# Antibody substitutions against PNPL.19

On PNPL.19, a protein from Nocardiopsis, this antibody Fv covers a strand, the loops at either end of it, and one face of a neighbouring helix. Every structure and binding outcome described here is computed, not measured.

Target sequence: MNSTVITSFGYRHPGGIPTNADLVVDLRHRLYNPPEDPKVRAAMVAATGLEEHVRAYVLATDGADEVISEILAAMDTLRAQKGRPLRVAIGCQGGRHRSVVIAAEVASATGATVVHRDVTLPVIR

Starting Fv: VH: EVQLVESGGGLVQPGGSLRLSCAASGFTLSKYEMHWVRQAPGKGLEWVGWISTGDGETDYADSVKGRFTISADTSKNTAYLQMNSLRAEDTAVYYCARYSVLKYYWGQGTLVTVSS VL: DIQMTQSPSSLSASVGDRVTITCRASQDIFNMLAWYQQKPGKAPKLLIYSALLLQSGVPSRFSGSGSGTDFTLTISSLQPEDFATYYCQQYVNHPYTFGQGTKVEIK

A model of the two together, with the target as the first chain:
């Protein structure tokens, strides 16, 4: 039984960093990898990290596995220190792509629940 | 083993220029943010600025904005701090630091002295 | 800018004492706080990150606590090698800012 919750969010959204987080992970300046082809880039913007082609693209970005490993190691340490389930917040700019994919991977690896706070909200410029 | 080695420090006159280098080994620079932090003699730590090597974005403290430029050359695995229009108050040990998503790793520092 | 205020500026303690250093942020920094130890002529050494997490290789006598705006570094039993200056740092928003430092001297 695992009641740890991982919330993905977007920094551009007015909700800000989720309250009561035990760990906050800022991806605004990590795993930035826009497709070179403008048509592919526009399709990515219109999609979300819930879609397999977006997930695959984010996970193939250089450093993605290291980011995931860093988060997992911190969660293991913090869970041992607190002795209770964690609240983890993972954010990128829009909360639709990088944070959605990374939060899902971390949740899958730990058996945690994932909540995608902003994934269905309109794109904010 | 992760290492950051700063170089290029030295004595320079007010109004002069100096370029500091931060050579990285044991990791690929393009995967991380690189920060510069300085410490004047007998004083505390002051953030100077940073570069996101992934998206090329930079930002600077107000005290150095317009005079200092941070860049990176991923082919040389090296970050740079270009310092122009140097002033006496820029005298400090300059550290580079690597950041991923949770923590920093620091170099050993290089001393810059701005004096007539 | 987020101001970081450390207390005390300096303290003297004996080997074996429990030492507590506090750091207050001028606004909510969540858990995005680091603690550093610095010895004369050396680079800062990371002790604690994310307010609570002990860096690899750091003795377990060091611990961090707090969230939001109020944070504490504790040394449970001071050792001779712990004579140093300690800094807190927020990394929520630019410019990243440090506390002014706390010098720990051994009696």
């Amino acid at each position: 039984m695992n009641s740890t919750v991982i919330t993905s969010f977007g920094y551009r959204h007015p909700g800000g960093i989720p309250t009561n987080a035990d760990l906050v992970v800022d991806l605004r300046h990590r795993l930035y990898n826009p497709p070179e082809d403008p048509k592919v880039r526009a399709a990515m913007v219109a999609a979300t990290g819930l879609e397999e082609h977006v997930r695959a693209y984010v996970l193939a970005t250089d450093g993605a596995d290291e980011v995931i490993s860093e988060i997992l190691a911190a969660m293991d340490t913090l869970r041992a220190q607190k002795g209770r389930p964690l609240r983890v917040a993972i954010g990128c700019q829009g909360g639709r792509h990088r944070s959605v994919v990374i939060a899902a991977e971390v949740a899958s690896a730990t058996g945690a629940t994932v909540v995608h706070r902003d994934v269905t909200l309109p794109v904010i410029r | 083993e992760v290492q950051l080695v700063e170089s290029g420090g030295g004595l320079v006159q007010p109004g002069g220029s100096l370029r500091l280098s931060c050579a990285a080994s044991g990791f690929t620079l393009s995967k991380y943010e690189m920060h510069w932090v300085r410490q004047a003699p007998g004083k505390g730590l002051e953030w100077v600025g940073w570069i996101s090597t992934g998206d090329g974005e930079t930002d600077y403290a107000d005290s150095v904005k317009g005079r200092f430029t941070i860049s990176a050359d991923t082919s040389k695995n090296t970050a740079y701090l270009q310092m122009n229009s140097l002033r006496a108050e820029d005298t400090a040990v300059y550290y580079c630091a690597r950041y991923s998503v949770l923590k920093y790793y620091w170099g050993q520092g290089t001393l810059v002295t701005v004096s007539s | 800018d987020i101001q970081m205020t450390q207390s005390p500026s300096s303290l003297s303690a004996s080997v074996g004492d429990r030492v507590t250093i506090t750091c207050r942020a001028s606004q909510d920094i969540f858990n995005m706080l680091a603690w550093y130890q610095q010895k004369p002529g050396k680079a800062p050494k990371l002790l604690i990150y994310s307010a609570l997490l002990l860096q690899s290789g750091v003795p377990s006598r060091f611990s961090g606590s707090g969230s939001g705006t109020d944070f504490t570094l504790t040394i449970s039993s001071l050792q001779p090698e712990d004579f140093a200056t300690y800094y807190c740092q927020q990394y929520v928003n630019h410019p990243y800012t440090f506390g002014q430092g706390t010098k720990v001297e051994i009696k």

The strand runs from Leu23 to Asp26 and leads into a polar loop carrying Arg28, His29 and Arg30. The helix face begins near Asp62, acidic around Glu66 and Glu70 and more hydrophobic around Ala74 and Leu78.

Binder residues are marked HC (heavy chain) or LC (light chain), numbered sequentially along each chain; unmarked residues are the target's. Each round alters the template, the best design so far.

## Round 1

Would an HC Glu33Gly/HC Leu102Ile/LC Asn31Val variant be predicted to outbind the template?

Result: Probably not; it falls far short. HC Leu102 in CDR-H3 rests against Leu23 and Glu70 and hydrogen-bonds to Glu70 through its backbone, whereas the differently branched isoleucine only grazes the helix. LC Val31 cannot repeat the asparagine's bond to the Asp22 backbone. HC Gly33 trades packing on His29 for a backbone bond, which apparently does not compensate.

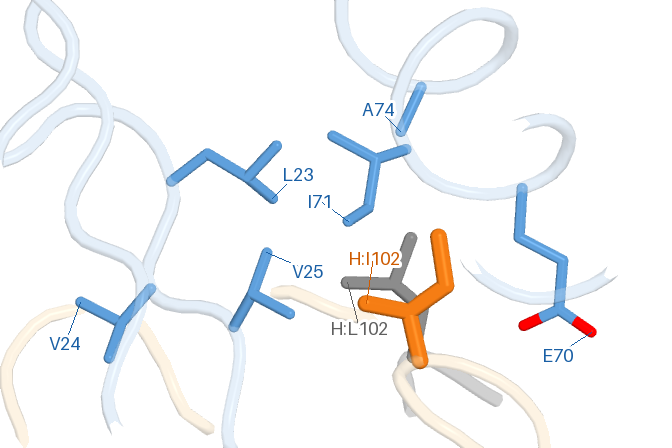
HC Leu102Ile, with the old side chain gray, the new one orange, and target residues including Leu23, Glu70 and Ala74 blue. Dashes in these pictures mark polar contacts in a single prediction; only those that persist from model to model count as bonds in the text.

## Round 2

If the template acquires LC Ser50Arg/LC Leu52Met, which way does predicted binding move?

Result: Sharply downward, most likely. In CDR-L2, LC Ser50 just brushes Leu23, while LC Leu52 lies against Leu78 and bonds to Gln81 through its backbone. A long, charged arginine may not fit here, but the variant has no reliable modelled placement, so the cause is uncertain.

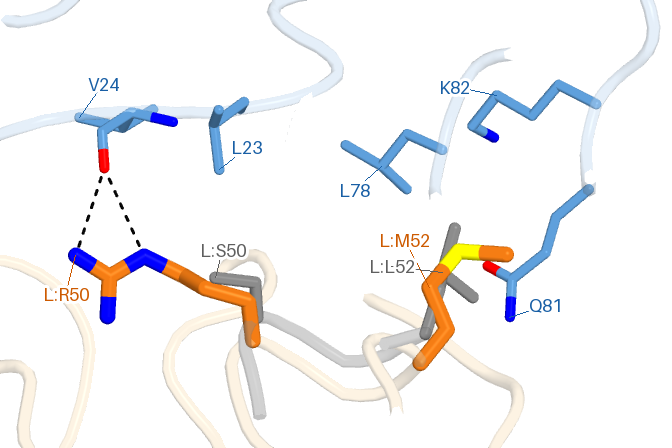
LC Ser50Arg/LC Leu52Met near Leu23, Leu78 and Gln81.

## Round 3

Could HC Lys31Tyr/HC Ser100Tyr/HC Val101Leu cost the binder some of its predicted grip?

Result: Yes, the modelled grip loosens greatly. HC Ser100 hydrogen-bonds to Arg30 and Glu70; tyrosine instead leans on Arg30 and Glu66 and bonds to the Val67 backbone. HC Leu101 and HC Tyr31 lose their predecessors' contacts with Arg30, and HC Leu102 comes away from Glu70. The added bulk plausibly unseats CDR-H3.

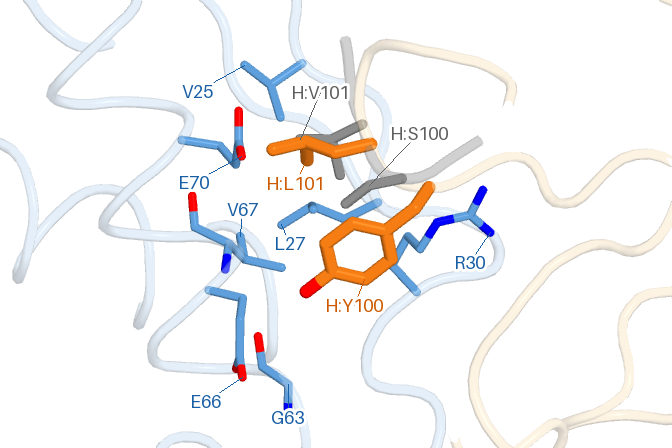
HC Ser100Tyr/HC Val101Leu among Val25, Arg30, Glu66, Val67 and Glu70.

## Round 4

After HC Leu102Ile/LC Asn31Ser/LC Leu53Phe, is the binder predicted to attach better?

Result: No, it attaches less well in the model. HC Ile102 keeps Leu23 but loses Glu70, and the shorter LC Ser31 drops the Asp22 bond. LC Leu53 covers Ala74, Thr77 and Leu78, while phenylalanine misses Thr77. LC Leu52 also lets go of Leu78 and Gln81, suggesting that the ring disturbs its neighbour.

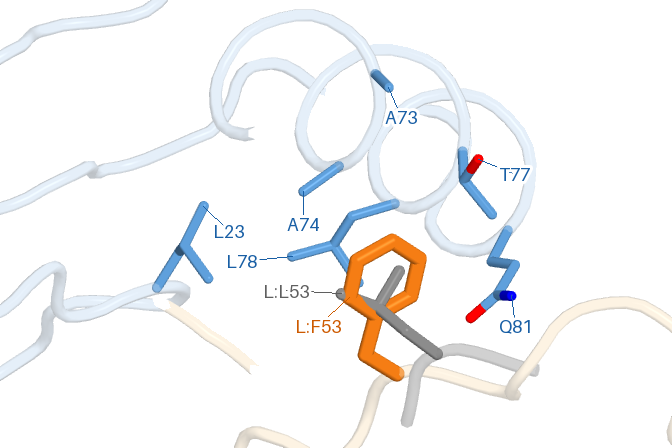
LC Leu53Phe beside Ala74, Thr77 and Leu78.

## Round 5

Would an HC Glu33Leu/LC Val92Trp variant be expected to bind less well than the template?

Result: Yes, it is predicted to bind much more weakly. LC Trp92 in CDR-L3 reaches Ile17 and makes a backbone bond to Arg28, which valine hardly touches. HC Leu33 still meets His29, though HC Leu102 loses its bond to Glu70. These contacts do not explain so large a fall; leucine may simply suit the polar loop poorly.

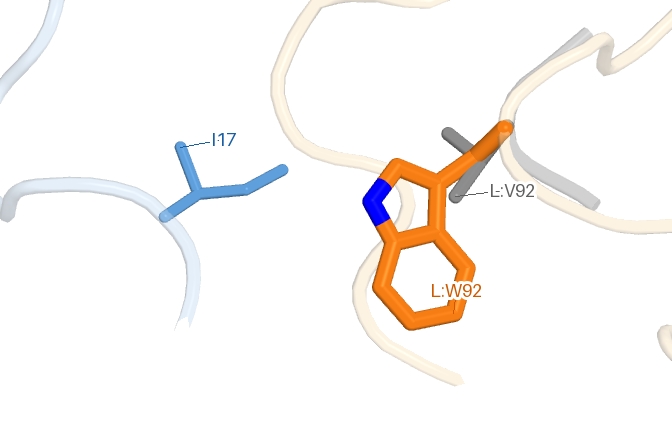
LC Val92Trp next to Ile17.

## Round 6

How is predicted binding affected by HC Asp55Asn/HC Ser100Met/LC Leu53Phe?

Result: Negatively. HC Asn55 in CDR-H2 retreats from the target's Tyr32. HC Met100 lies along Glu66, Val67 and Glu70 without serine's hydrogen bonds. LC Phe53 shifts toward Asp22 and Lys82, and LC Leu52 again loses Leu78 and Gln81, hinting that a rigid ring fits this spot badly.

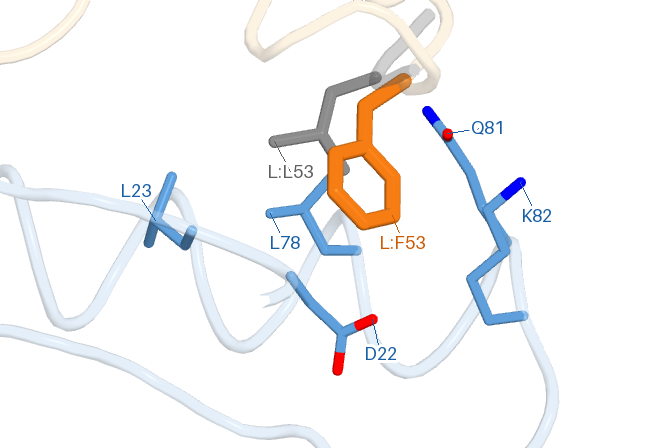
LC Leu53Phe near Asp22, Leu78 and Lys82, with the old binder overlaid on the new pose.

## Round 7

Would an HC Lys103Arg/LC Phe30Ser/LC Leu53Tyr variant be predicted to beat the template?

Result: Probably not; it falls short. HC Arg103 stays as marginal to Glu70 as lysine, and LC Ser30 still touches Ile17, though with a much smaller side chain. LC Tyr53 gains hydrogen bonds to Asp22 but leaves Ala74 and Thr77, and LC Leu52 detaches once more. The polar gains seemingly cannot replace the helix packing.

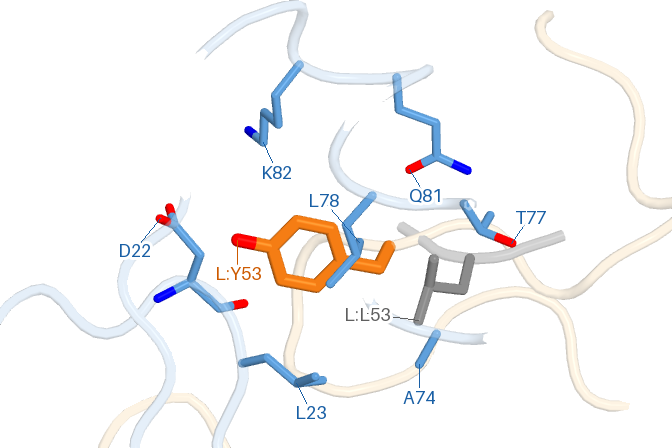
LC Leu53Tyr with Asp22, Ala74, Thr77, Leu78 and Lys82.

## Round 8

If the template acquires HC Gly54Ala/HC Asp55Glu, where does predicted binding go?

Result: Probably nowhere; it stays flat. HC Ala54, like glycine, only skims the target's Tyr32. The longer HC Glu55 keeps that tyrosine and adds packing and a hydrogen bond with His29, while LC Leu53 slips off Ala74. This edge seems tolerant, but the template is unchanged.

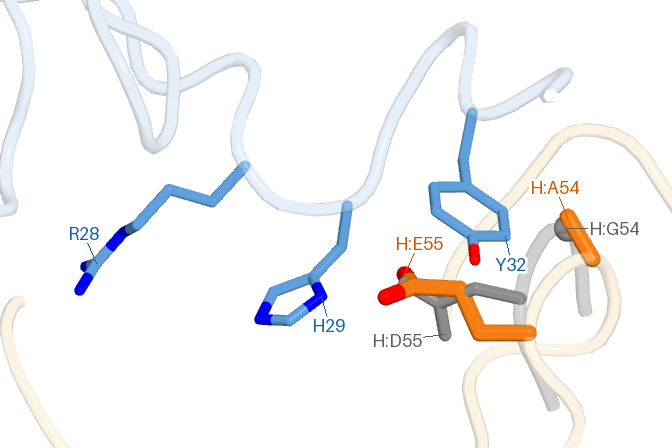
HC Gly54Ala/HC Asp55Glu near Arg28, His29 and Tyr32.

## Round 9

Could HC Ser52Asn/HC Ser100Glu weaken the predicted grip?

Result: Yes, the modelled grip loosens. HC Glu100 gives up serine's bonds to Arg30 and Glu70 and puts a negative charge beside Glu70, where repulsion is likely. HC Leu102 loses its Glu70 bond, and HC Asn52 no longer sits against His29.

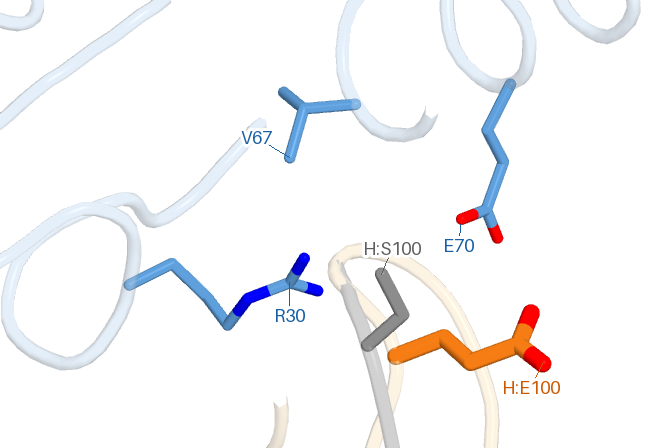
HC Ser100Glu among Arg30, Val67 and Glu70.

## Round 10

After HC Lys31Ser/HC Trp50Tyr, is the binder predicted to attach better?

Result: Yes, it attaches better in the model, and this variant becomes the template. In CDR-H1, HC Ser31 exchanges lysine's contact with Asp62 for bonds to the backbone of His29, Leu31 and Tyr32. HC Tyr50 hydrogen-bonds to His29, which tryptophan merely lies against, and HC Ser52 bonds to it too. This polar network may outweigh losing the HC Leu102 bond to Glu70 and bringing HC Glu33 near the like-charged Asp26.

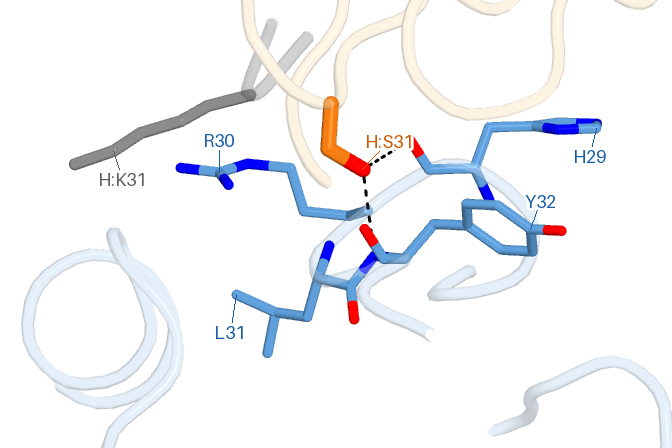
HC Lys31Ser beside His29, Arg30, Leu31 and Tyr32, with the old binder overlaid on the new pose.

## Round 11

Would an HC Val101Tyr/LC Leu52Gln variant be expected to bind less well than the template?

Result: Yes, its predicted binding is far weaker. HC Tyr101 keeps valine's partners, Val25, Arg30, Val67 and Glu70, reaches Leu27, and bonds to Asp26 and Glu70. However, HC Ser31 loses its bonds to His29 and Leu31, and LC Gln52 keeps Leu78 but not Gln81. The ring may win its contacts by displacing the rest of the binder.

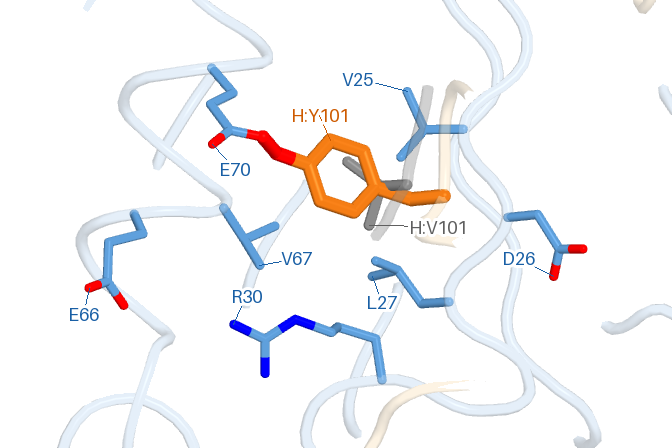
HC Val101Tyr among Val25, Asp26, Leu27, Arg30, Val67 and Glu70.

## Round 12

How is predicted binding affected by HC Ser100Ala/LC Asn31Thr?

Result: It isn't, really, and the template stays. LC Thr31 in CDR-L1 preserves the bond to the Asp22 backbone. HC Ala100 cannot make serine's side-chain bonds to Arg30 and Glu70, so smallness may matter more here than the hydroxyl. A new salt bridge between HC Arg98 and Glu66 could also mask a loss.

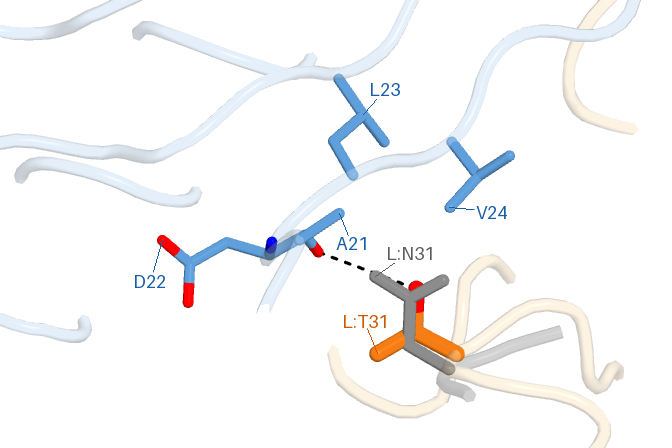
LC Asn31Thr beside Ala21, Asp22, Leu23 and Val24.

## Round 13

Would an HC Glu33Asn/LC Asn31Thr/LC Asn93Asp variant be predicted to outbind the template?

Result: Most likely, yes, and all three substitutions enter the template. HC Asn33 removes the negative charge near Asp26 and bonds to the His29 backbone. LC Asp93 forms a salt bridge with Arg28, where asparagine has no steady contact. LC Thr31 loses the Asp22 bond this time, so better charge matching is the likelier explanation.

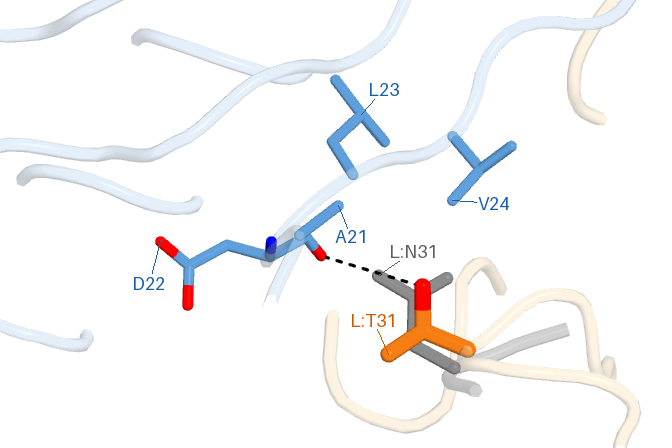
LC Asn31Thr against the stretch from Ala21 to Val24.

## Round 14

If the template acquires HC Val101Arg/LC Leu53Tyr, which way does predicted binding move?

Result: Steeply downward, most likely. No dependable pose emerges, so the new contacts are unknown. HC Val101 nestles against Val25, Val67 and Glu70, and LC Leu53 against Thr77 and Leu78. Enlarging both may crowd these largely hydrophobic sites, even though arginine complements Glu70 in charge.

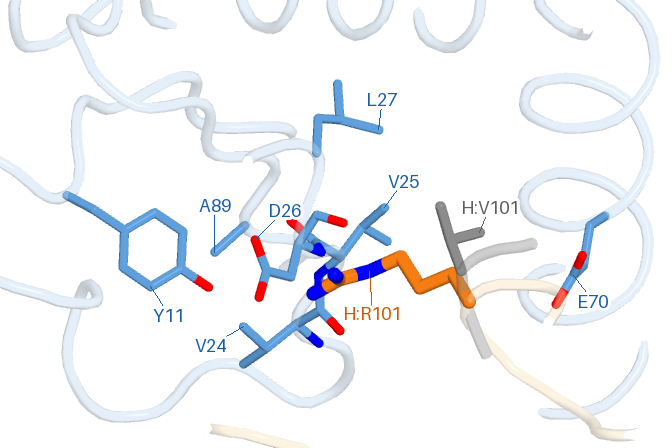
HC Val101Arg near Val25, Asp26, Leu27 and Glu70, with the variant overlaid on the earlier design's pose.

## Round 15

Could HC Ser31Pro/LC Leu54Pro cost some predicted grip?

Result: Yes, the modelled grip loosens. Backbone bonds from HC Ser31 to Arg30 and from LC Leu54 to Gln81 vanish, and HC Pro31 touches Asp62 instead of Glu66. HC Asn33 and LC His94 also lose His29. Proline lacks an amide hydrogen and restricts the backbone, which may explain the disruption.

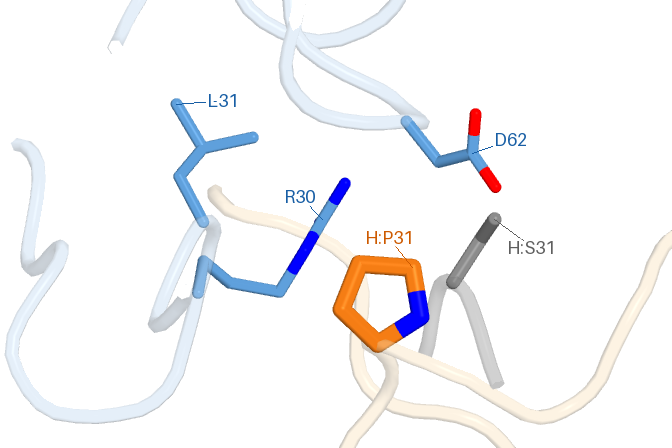
HC Ser31Pro near Arg30, Leu31 and Asp62, with the old binder overlaid on the new pose.

## Round 16

After HC Ser30Thr/HC Ser31Lys, is the binder predicted to attach better?

Result: Yes, it attaches better in the model, and the pair joins the template. HC Thr30 hydrogen-bonds to Asp62, which serine only brushes. The restored HC Lys31 keeps the backbone bond to Arg30, lies along Gly63 and Glu66, and forms a salt bridge with Asp62. Lysine's charge suits this acidic patch, although its value may depend on the substitutions made since round 10.

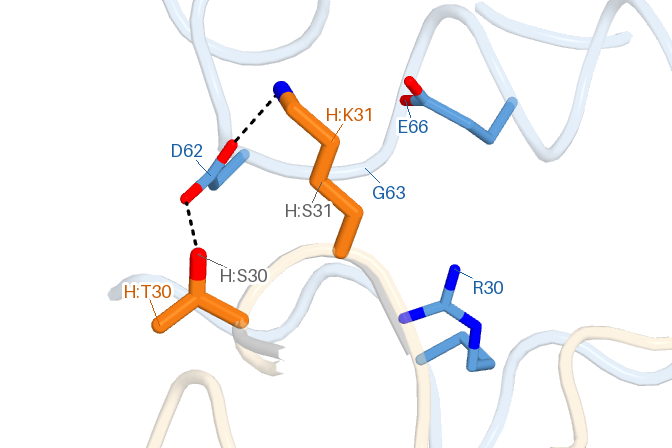
HC Ser30Thr/HC Ser31Lys with Arg30, Asp62, Gly63 and Glu66.

## Round 17

Would an HC Asp55Ser/HC Leu102Pro variant be expected to bind less well than the template?

Result: Yes, its computed binding is much weaker. HC Ser55 still meets the target's Tyr32. HC Pro102, unable to donate a backbone hydrogen bond, leaves Leu23 and Glu70 for Ala74. HC Ser100 loses Arg30 and HC Val101 loses Val67, suggesting a distorted CDR-H3 that a new salt bridge from HC Lys31 to Glu66 cannot offset.

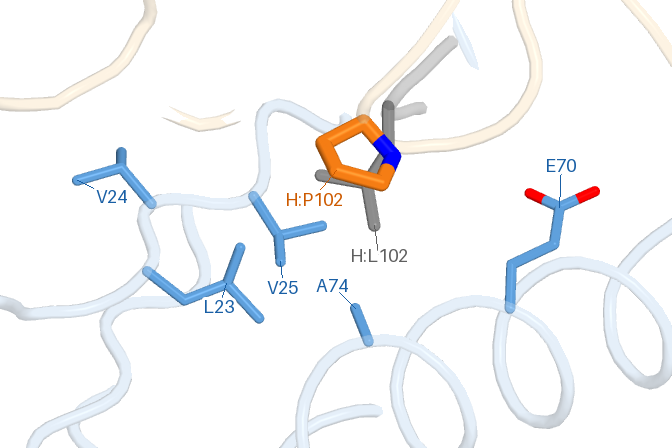
HC Leu102Pro near Leu23, Glu70 and Ala74.

## What this target wants

The best design is the round 16 template, predicted to bind far better than the starting Fv. It carries HC Ser30Thr/HC Glu33Asn/HC Trp50Tyr/LC Asn31Thr/LC Asn93Asp.

Final Fv: VH: EVQLVESGGGLVQPGGSLRLSCAASGFTLTKYNMHWVRQAPGKGLEWVGYISTGDGETDYADSVKGRFTISADTSKNTAYLQMNSLRAEDTAVYYCARYSVLKYYWGQGTLVTVSS VL: DIQMTQSPSSLSASVGDRVTITCRASQDIFTMLAWYQQKPGKAPKLLIYSALLLQSGVPSRFSGSGSGTDFTLTISSLQPEDFATYYCQQYVDHPYTFGQGTKVEIK

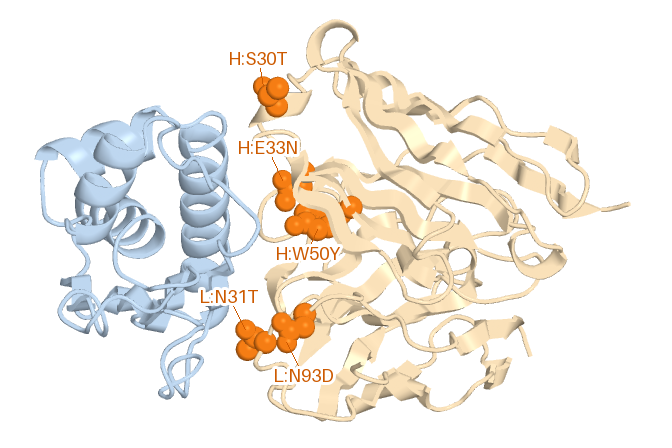
The whole final complex, with the target pale blue, the binder pale orange, and side chains that differ from the start as orange spheres.

Substitutions always come in groups here, so preferences at single positions are inferences. At the centre, the predictions favor a small HC 100 beside Arg30 and Glu70, a compact valine at HC 101 against Val25 and Val67, and leucine at HC 102 against Leu23. Further along the helix, they favor leucines at LC 52 and LC 53 around Leu78, with CDR-L2 backbone bonds to Gln81.

Around that core, they favor matched polar groups: threonine at HC 30 and lysine at HC 31 for Asp62, neutral asparagine at HC 33 and tyrosine at HC 50 for His29, and aspartate at LC 93 for Arg28. Asparagine or threonine at LC 31 can bond to the Asp22 backbone.

They disfavor larger side chains at HC 100 and HC 101, aromatic rings at LC 53, acidic groups close to Glu70 or Asp26, and proline where the backbone bonds to the target. Extra contacts at one position are a poor guide when neighbouring residues lose theirs.